The target was the lasso peptide biosynthesis B2 protein of a Rhodanobacteraceae bacterium, possibly a single domain of it. Its site combined strands with neighbouring helices and loops, and the binder was an antibody Fv.

Target sequence: MSKFKAKWQAWRALPVSERRQLLRLLMLLPMMHASLALAGYARTRRWCERLSDRPTWQRASAQDIDAARRLTELAAIAGRHGITQASCLRQALVVSTLLRRRGLDAKLQIGVQDDGETFGAHAWVAVDGVATDVPGIEIHHHPLSR

Starting Fv: VH: EVQLVQSGPELKKPGASVKVSCKASGYTFTDYRINWVRQAPGQGLEWMGWINTDTGKPTYADDFKGRFVFSLDTSVSTAYLQISSLKAEDTAVYYCERLPYFENWGQGTLVTVSS VL: DIQVTQSPSSLSASVGDRVTITCITSTDEGYYWNWYQQKPGKVPKLLISGIDNLEPGVPSRFSGSGSGTDFTLTISSLQPEDVATYYCLQLEINSFTFGQGTKVEIK

The two are predicted to dock like this:
């Protein structure tokens, strides 16, 4: 069975709302890559912040956290299957921007991931202090910013 | 105050072994990995690997798989680097460093291998 | 494996000069860069973490920046106490790669 047919079946099994999100992510990740390459990290981050800044932030419900985790998961899927593979930094920039536009106080964090087996650089999104790329527990992330 | 205090300088002949110690204080030893970095005289910094102080599992950089062994004694909050079958090119200063914040370094241990 | 090339290997500049040291990575996914200062006979000191994060107590004349595969440490106005060797470090998953070092001297 071709890998294309298996991918098509997985695509069709997604809810319509998630298919729309995945297509948006597949477009936004290359745009983020181009911005980082042409304008650099600092300018790109400021642009993302300006595009998503809000006067107030809503407190995230448990359902909001679950939705943020699902968006993070979809961004990882888009990052593996796009024209170019997307780093966790590009994924986190896109996800944090989208979540802030929904009214959630999503923060991009850069630091170190330590899960006992692996140790290294990581970029992720936290909403109300909860990392969206791990189930439930954040003790394995060491953010640089204080 | 976090401190990493290393054992003193060593002078060895080729073929011998050496064990460098790195005693930690000022924090919970098993909460943070210990990184090992080498610097040959007049040369740059070279990552050797680390040890997970909770599990005791080492990770070695490719060039340091073999004669280099990381170990622990958690009862005295100490990490060890053992180098066997010493060669002249092992002459270097060996640093331990606490991860993940990269700001706490031991003072370094000079190992000189000379015939 | 990740290759990091640091340039220049040495430089000599006057007090007050702007100094730029560059590290180039073989991967386009490197976003976690540390810069270290090492004075003779001393341990390395962390100046910059995570591309542009200035460490506490480090003078503001030091800055980090990055674009694509090129990452730089800049000293906006070189001072006599800045004479040292500077190293970049790229952190990845289970991997640390140091640059070769840049020796900075005063003319």
């Amino acid at each position: 069975m071709s890998k294309f047919k298996a991918k098509w079946q997985a695509w069709r099994a997604l809810p319509v709302s998630e298919r729309r999100q995945l297509l948006r992510l597949l477009m936004l990740l290359p745009m983020m890559h181009a911005s980082l390459a042409l304008a650099g990290y600092a300018r790109t981050r400021r642009w993302c912040e300006r595009l998503s800044d809000r006067p107030t932030w809503q407190r995230a419900s448990a359902q909001d956290i679950d939705a943020a985790r699902r968006l993070t998961e979809l961004a990882a899927i888009a990052g593996r299957h796009g024209i170019t593979q997307a780093s966790c930094l590009r994924q986190a920039l896109v996800v944090s921007t989208l979540l802030r536009r929904r009214g959630l106080d999503a923060k991009l964090q850069i630091g170190v991931q330590d899960d006992g087996e692996t140790f290294g650089a990581h970029a992720w999104v936290a909403v109300d202090g909860v990392a969206t790329d791990v189930p439930g527990i954040e003790i394995h992330h060491h953010p640089l910013s204080r | 105050e976090v401190q990493l205090v290393q054992s003193g300088p060593e002078l060895k002949k080729p073929g011998a072994s050496v064990k460098v110690s790195c005693k930690a204080s000022g924090y919970t030893f098993t909460d943070y990995r210990i990184n090992w970095v080498r610097q040959a005289p007049g040369q740059g910094l070279e990552w050797m690997g680390w040890i997970n102080t909770d599990t005791g599992k080492p990770t070695y950089a490719d060039d340091f798989k073999g004669r280099f062994v990381f170990s622990l004694d958690t009862s005295v909050s100490t990490a060890y680097l053992q180098i066997s079958s010493l060669k002249a090119e092992d002459t270097a200063v060996y640093y331990c460093e606490r991860l993940p914040y990269f700001e706490n370094w031991g003072q370094g241990t000079l190992v000189t291998v000379s015939s | 494996d990740i290759q990091v090339t640091q340039s220049p290997s040495s430089l000599s500049a006057s007090v007050g000069d702007r100094v730029t040291i560059t590290c180039i990575t073989s991967t386009d996914e490197g976003y976690y860069w540390n810069w270290y200062q090492q004075k003779p006979g001393k341990v390395p000191k962390l100046l910059i973490s995570g591309i542009d994060n200035l460490e506490p107590g480090v003078p503001s004349r030091f800055s980090g920046s990055g674009s694509g595969t090129d990452f730089t440490l800049t000293i906006s106005s070189l001072q006599p106490e800045d004479v040292a060797t500077y190293y970049c470090l790229q952190l990845e998953i289970n991997s640390f790669t140091f640059g070769q070092g840049t020796k900075v001297e005063i003319k």

All structures and binding outcomes described here were predicted by a model, not measured. Residues were numbered sequentially along each chain. Binder residues are marked VH or VL, and unmarked residues belong to the target.

## Design 1: VL Y32L/L91V

VL Tyr32 in CDR-L1 lay against Ile110, Gly111, Val112, Ala121 and Leu144, and VL Leu91 in CDR-L3 against Phe119, Gly120 and Ala121. Shrinking both gave a predicted gain, and this design became the parent sequence. VL Leu32 kept Gly111, Ala121 and Leu144, while VL Val91 kept Gly120 and Ala121. Smaller aliphatic groups may have fitted these strands more comfortably, although this comparison could not separate the substitutions.

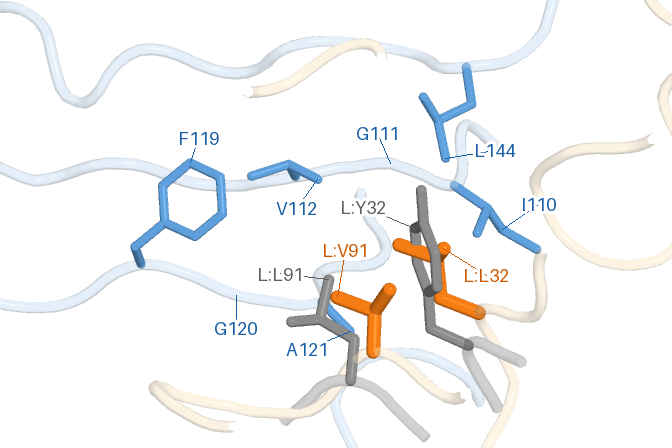
VL Y32L/L91V near Gly111, Ala121 and Leu144, with old side chains gray, new ones orange and target residues blue. Each close-up shows one of several predicted models, with close polar atoms joined by dashes; only those that persist from model to model count as bonds in the text.

## Design 2: VH P100F

Phenylalanine replaced VH Pro100 in CDR-H3, which touched Val112, Phe119 and His142. Predicted binding was reduced, and proline was retained. The new ring kept those partners and also reached Asp114, perhaps crowding that charged group; losing proline may also have loosened the loop.

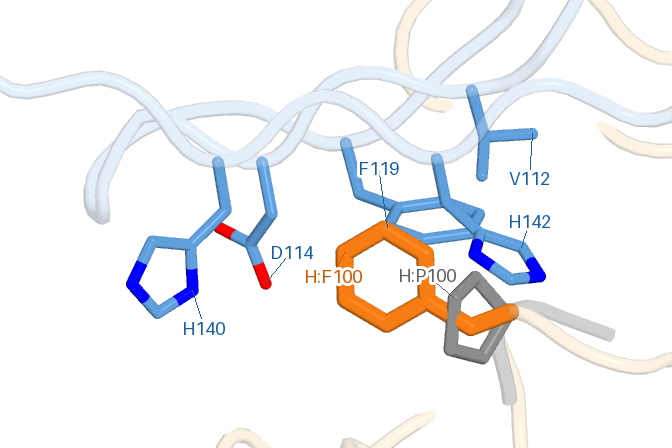
VH P100F with Val112, Asp114, Phe119 and His142.

## Design 3: VL E92L

VL Glu92 in CDR-L3 formed a main-chain hydrogen bond with Ala121. The leucine variant was predicted to bind better and became the parent sequence. That bond persisted, while VL Gly66 gained a backbone bond with Tyr41 and VL Tyr31 lost its bond to Ala121. These contacts did not clearly explain the gain.

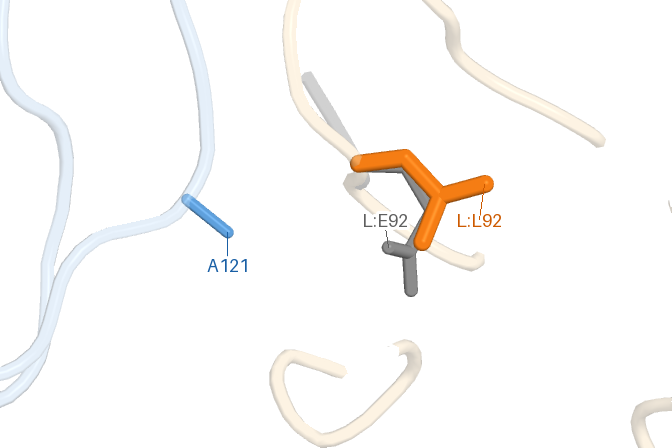
VL E92L beside Ala121.

## Design 4: VL L32N/F96G

VL Leu32 contacted Gly111, Ala121 and Leu144, and VL Phe96 in CDR-L3 rested on Phe119. With asparagine and glycine in their places, the Fv was far less likely to bind, by the model, and the pair was discarded. No reliable bound arrangement emerged. Removing nonpolar packing at two points was a plausible cause, but neither substitution could be singled out.

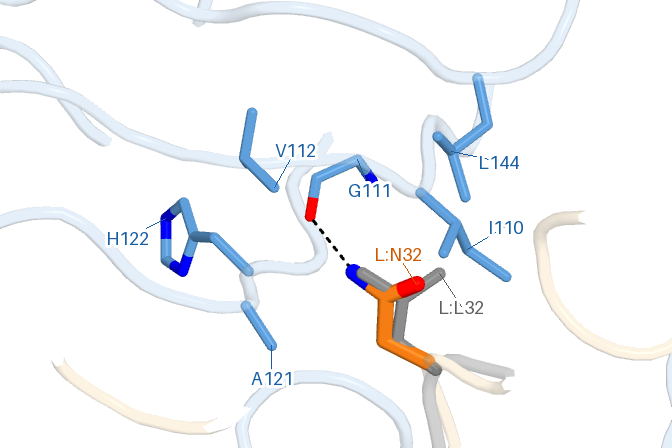
The VL L32N position with Gly111, Ala121 and Leu144.

## Design 5: VL Y31F/L32Y

VL Tyr31 in CDR-L1 touched Leu89, Ala121, His122 and Ala123 and hydrogen-bonded to the backbone of the last two; VL Leu32 met Gly111, Ala121 and Leu144. Substituting both produced a large predicted loss, so the parent sequence stood. VL Phe31 added Cys88 and Ile110 but made no hydrogen bonds, VL Tyr32 added Ile110 and Val112, and VL Leu92 lost its bond with Ala121. Phenylalanine may have suffered by giving up the hydroxyl without offering a larger ring in return.

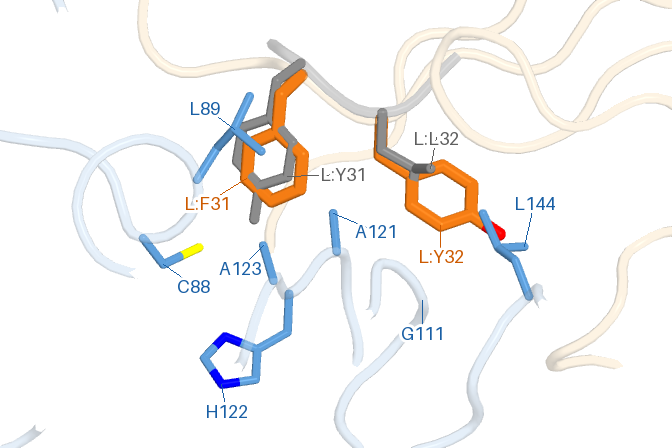
VL Y31F/L32Y with Leu89, Ala121, His122, Ala123 and Leu144.

## Design 6: VL L32Y

VL Leu32, against Gly111, Ala121 and Leu144, was next returned to tyrosine on its own. Predicted affinity was lower, and leucine stayed. Tyrosine again reached Ile110 and Val112, but contacts with His142, Ser145 and Tyr41 were lost elsewhere, suggesting that its bulk shifted the Fv. The milder loss than in design 5 implied that VL Y31F had contributed there.

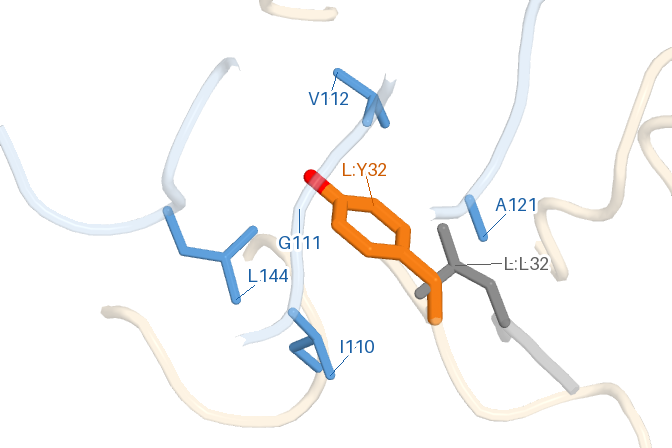
VL L32Y with Ile110, Gly111, Val112, Ala121 and Leu144.

## Design 7: VL Y31W/I93V

VL Tyr31 lay against Leu89 and Ala121 through Ala123, with hydrogen bonds to that strand, while VL Ile93 in CDR-L3 only grazed Gln113 and Thr118 through Ala121. With tryptophan and valine, predicted binding was improved, and both entered the parent sequence. VL Trp31 lacked the hydrogen bonds but extended its packing to Cys88 and Ile110; VL Val93 remained peripheral. The broad indole may have filled this largely nonpolar patch better than a single ring, although neither substitution was tested alone.

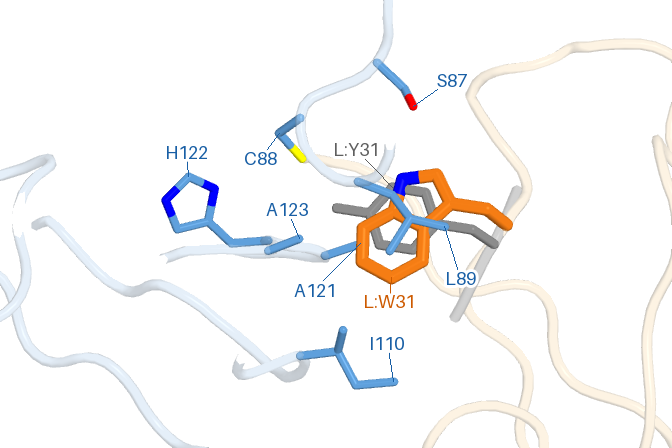
VL Y31W with Cys88, Leu89, Ile110 and His122.

## Design 8: VL W31E

Glutamate replaced VL Trp31, which covered Cys88, Leu89, Ile110 and Ala121 through Ala123. The design was predicted to bind far worse and was set aside. VL Glu31 touched only Leu89, probably because a smaller, charged side chain could neither fill the patch nor readily shed its water there.

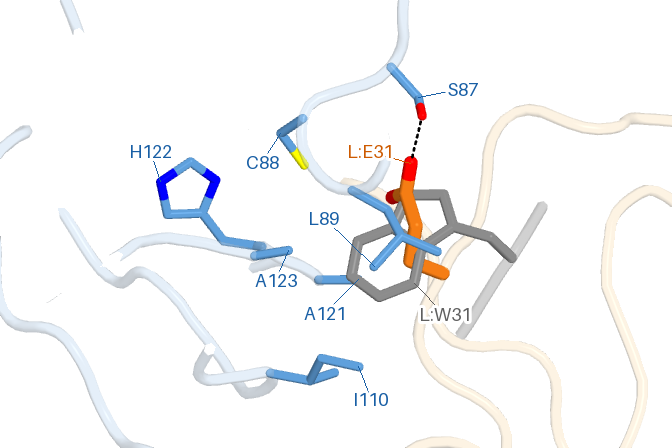
VL W31E with Cys88, Leu89, Ile110 and Ala123.

## Design 9: VH R33Q

VH Arg33 in CDR-H1 formed a salt bridge with Asp114, hydrogen-bonded to the Gly116 backbone and leaned on Phe119. Glutamine brought a large predicted loss, and arginine was kept. VH Gln33 still touched and hydrogen-bonded to Asp114 but missed the other partners, suggesting that both charge and reach mattered.

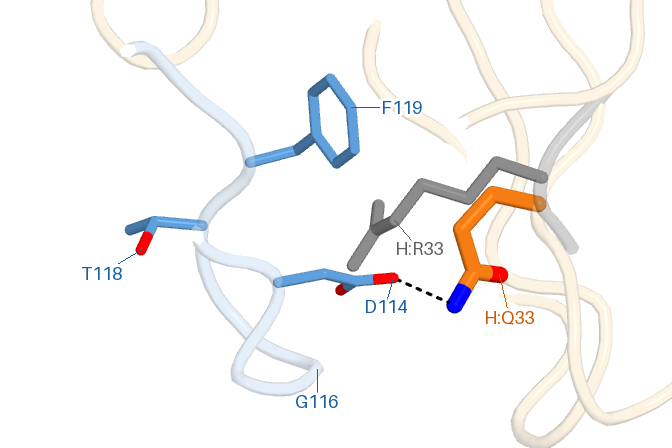
VH R33Q with Asp114, Gly116 and Phe119.

## Design 10: VH L99A/VL N53F

VH Leu99 in CDR-H3 touched Phe119, and VL Asn53 in CDR-L2 hydrogen-bonded to the Leu144 backbone. Replacing both lowered predicted affinity, so neither substitution was carried forward. VH Ala99 still met Phe119, while VL Phe53 exchanged the hydrogen bond for contact with Ser145 and Arg146. The missing bond, thinner packing around Phe119, or both could have been responsible.

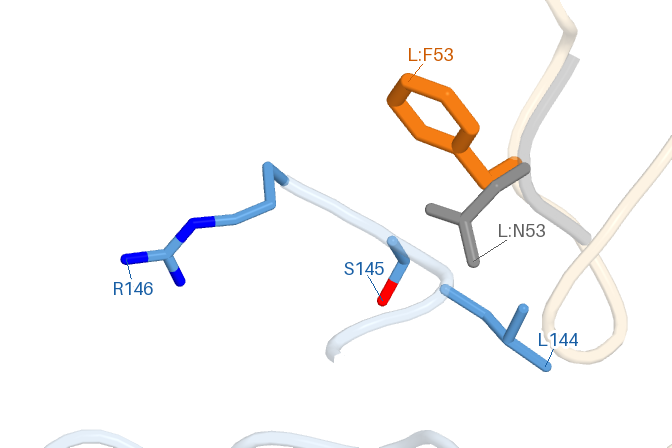
VL N53F with Leu144, Ser145 and Arg146.

## Design 11: VH F102W/VL V91L

VH Phe102 in CDR-H3 sat against Val112 and Leu144, and VL Val91 against Ala121. Enlarging both left predicted binding essentially unchanged, and the parent sequence was retained. VH Trp102 kept the same partners, whereas VL Leu91 only brushed Ala121 and Leu144. Both positions may have tolerated extra bulk, or opposing effects may have cancelled.

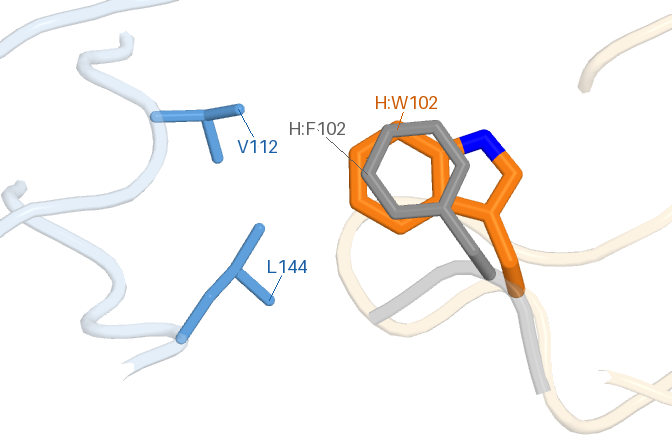
VH F102W with Val112 and Leu144.

## Design 12: VL L92R

Arginine replaced VL Leu92, whose main chain bonded to that of Ala121. The Fv was about as likely to bind, by the model, and leucine stayed. The bond survived, as it needed no particular side chain. Tolerance of arginine suggested that design 3 had benefited more from removing glutamate than from adding hydrophobicity.

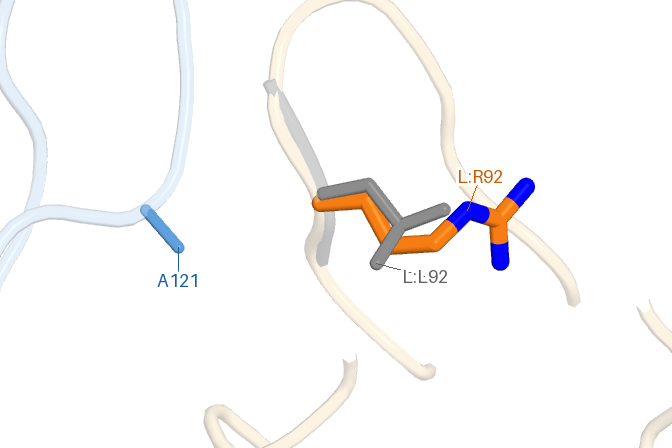
VL L92R beside Ala121.

## Design 13: VH R33Q/Y101H

VH Arg33 engaged Asp114, Gly116 and Phe119, while VH Tyr101 in CDR-H3 touched and hydrogen-bonded to His142. The double substitution was predicted to bind worse and was dropped. VH Gln33 again held only Asp114, and VH His101 merely skimmed His142 through Leu144. The lost salt bridge probably contributed, but the contacts left unclear why the loss was smaller than with VH R33Q alone.

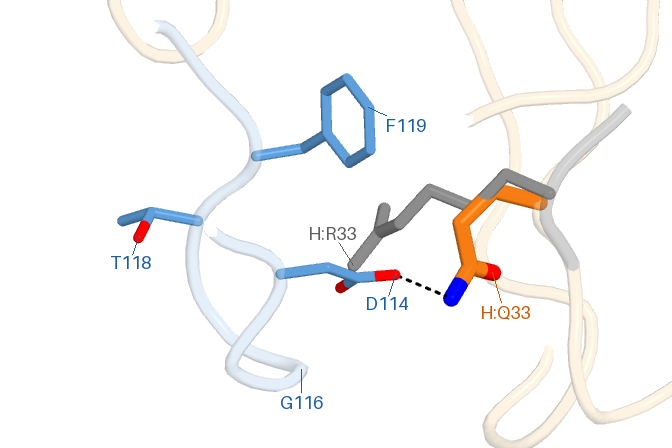
VH R33Q near Asp114, Gly116, Thr118 and Phe119.

## Design 14: VL P56Q

VL Pro56 in CDR-L2 made only glancing contact with Arg146. With glutamine, predicted affinity was much the same, and the parent sequence was kept. VL Gln56 found no consistent partner, so this position probably contributed little.

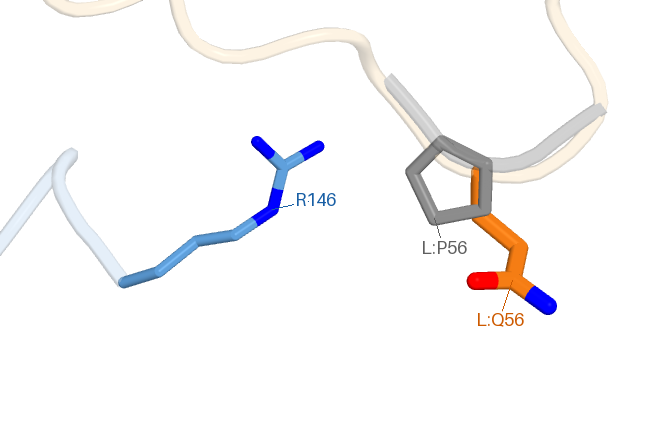
VL P56Q near Arg146.

## Final design and site preferences

Design 7 was the best overall, carrying VL Y31W/Y32L/L91V/E92L/I93V with VH unaltered. It was predicted to bind far better than the starting Fv, and its interface was modelled with confidence.

Final Fv: VH: EVQLVQSGPELKKPGASVKVSCKASGYTFTDYRINWVRQAPGQGLEWMGWINTDTGKPTYADDFKGRFVFSLDTSVSTAYLQISSLKAEDTAVYYCERLPYFENWGQGTLVTVSS VL: DIQVTQSPSSLSASVGDRVTITCITSTDEGWLWNWYQQKPGKVPKLLISGIDNLEPGVPSRFSGSGSGTDFTLTISSLQPEDVATYYCLQVLVNSFTFGQGTKVEIK

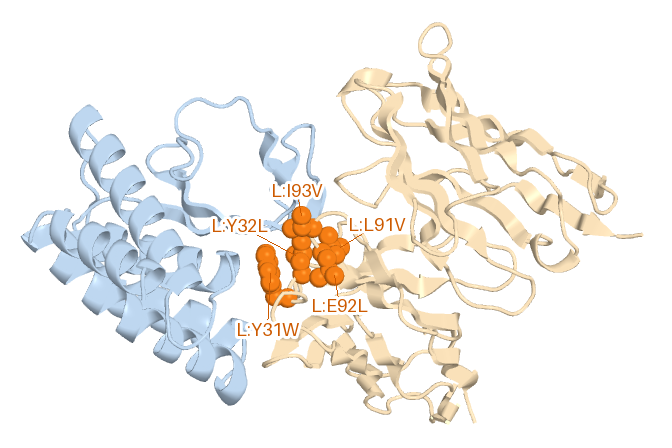
The whole final complex, with the target pale blue, the binder pale orange and side chains differing from the start as orange spheres.

In VL, the predictions favored a broad aromatic group at position 31, over Cys88, Leu89, Ile110 and the His122 strand, beside a moderately sized aliphatic group at position 32. VL 92 bonded to Ala121 through its backbone and accepted leucine or arginine. In VH, they favored a long, positive side chain at position 33 to pair with Asp114, and proline over phenylalanine at position 100.

The favored interface also surrounded Phe119 with VH Trp50, VH Leu99 and VL Phe96, and included hydrogen bonds from VH Tyr101 to His142 and from VL Asn53 to Leu144, although their individual contributions were not isolated. The predictions disfavored glutamate at VL 31 or 92, tyrosine at VL 32, especially alongside VL Phe31, glutamine at VH 33, and removing the nonpolar side chains at VL 32 and 96 together. Touching more of the target did not by itself improve predicted binding.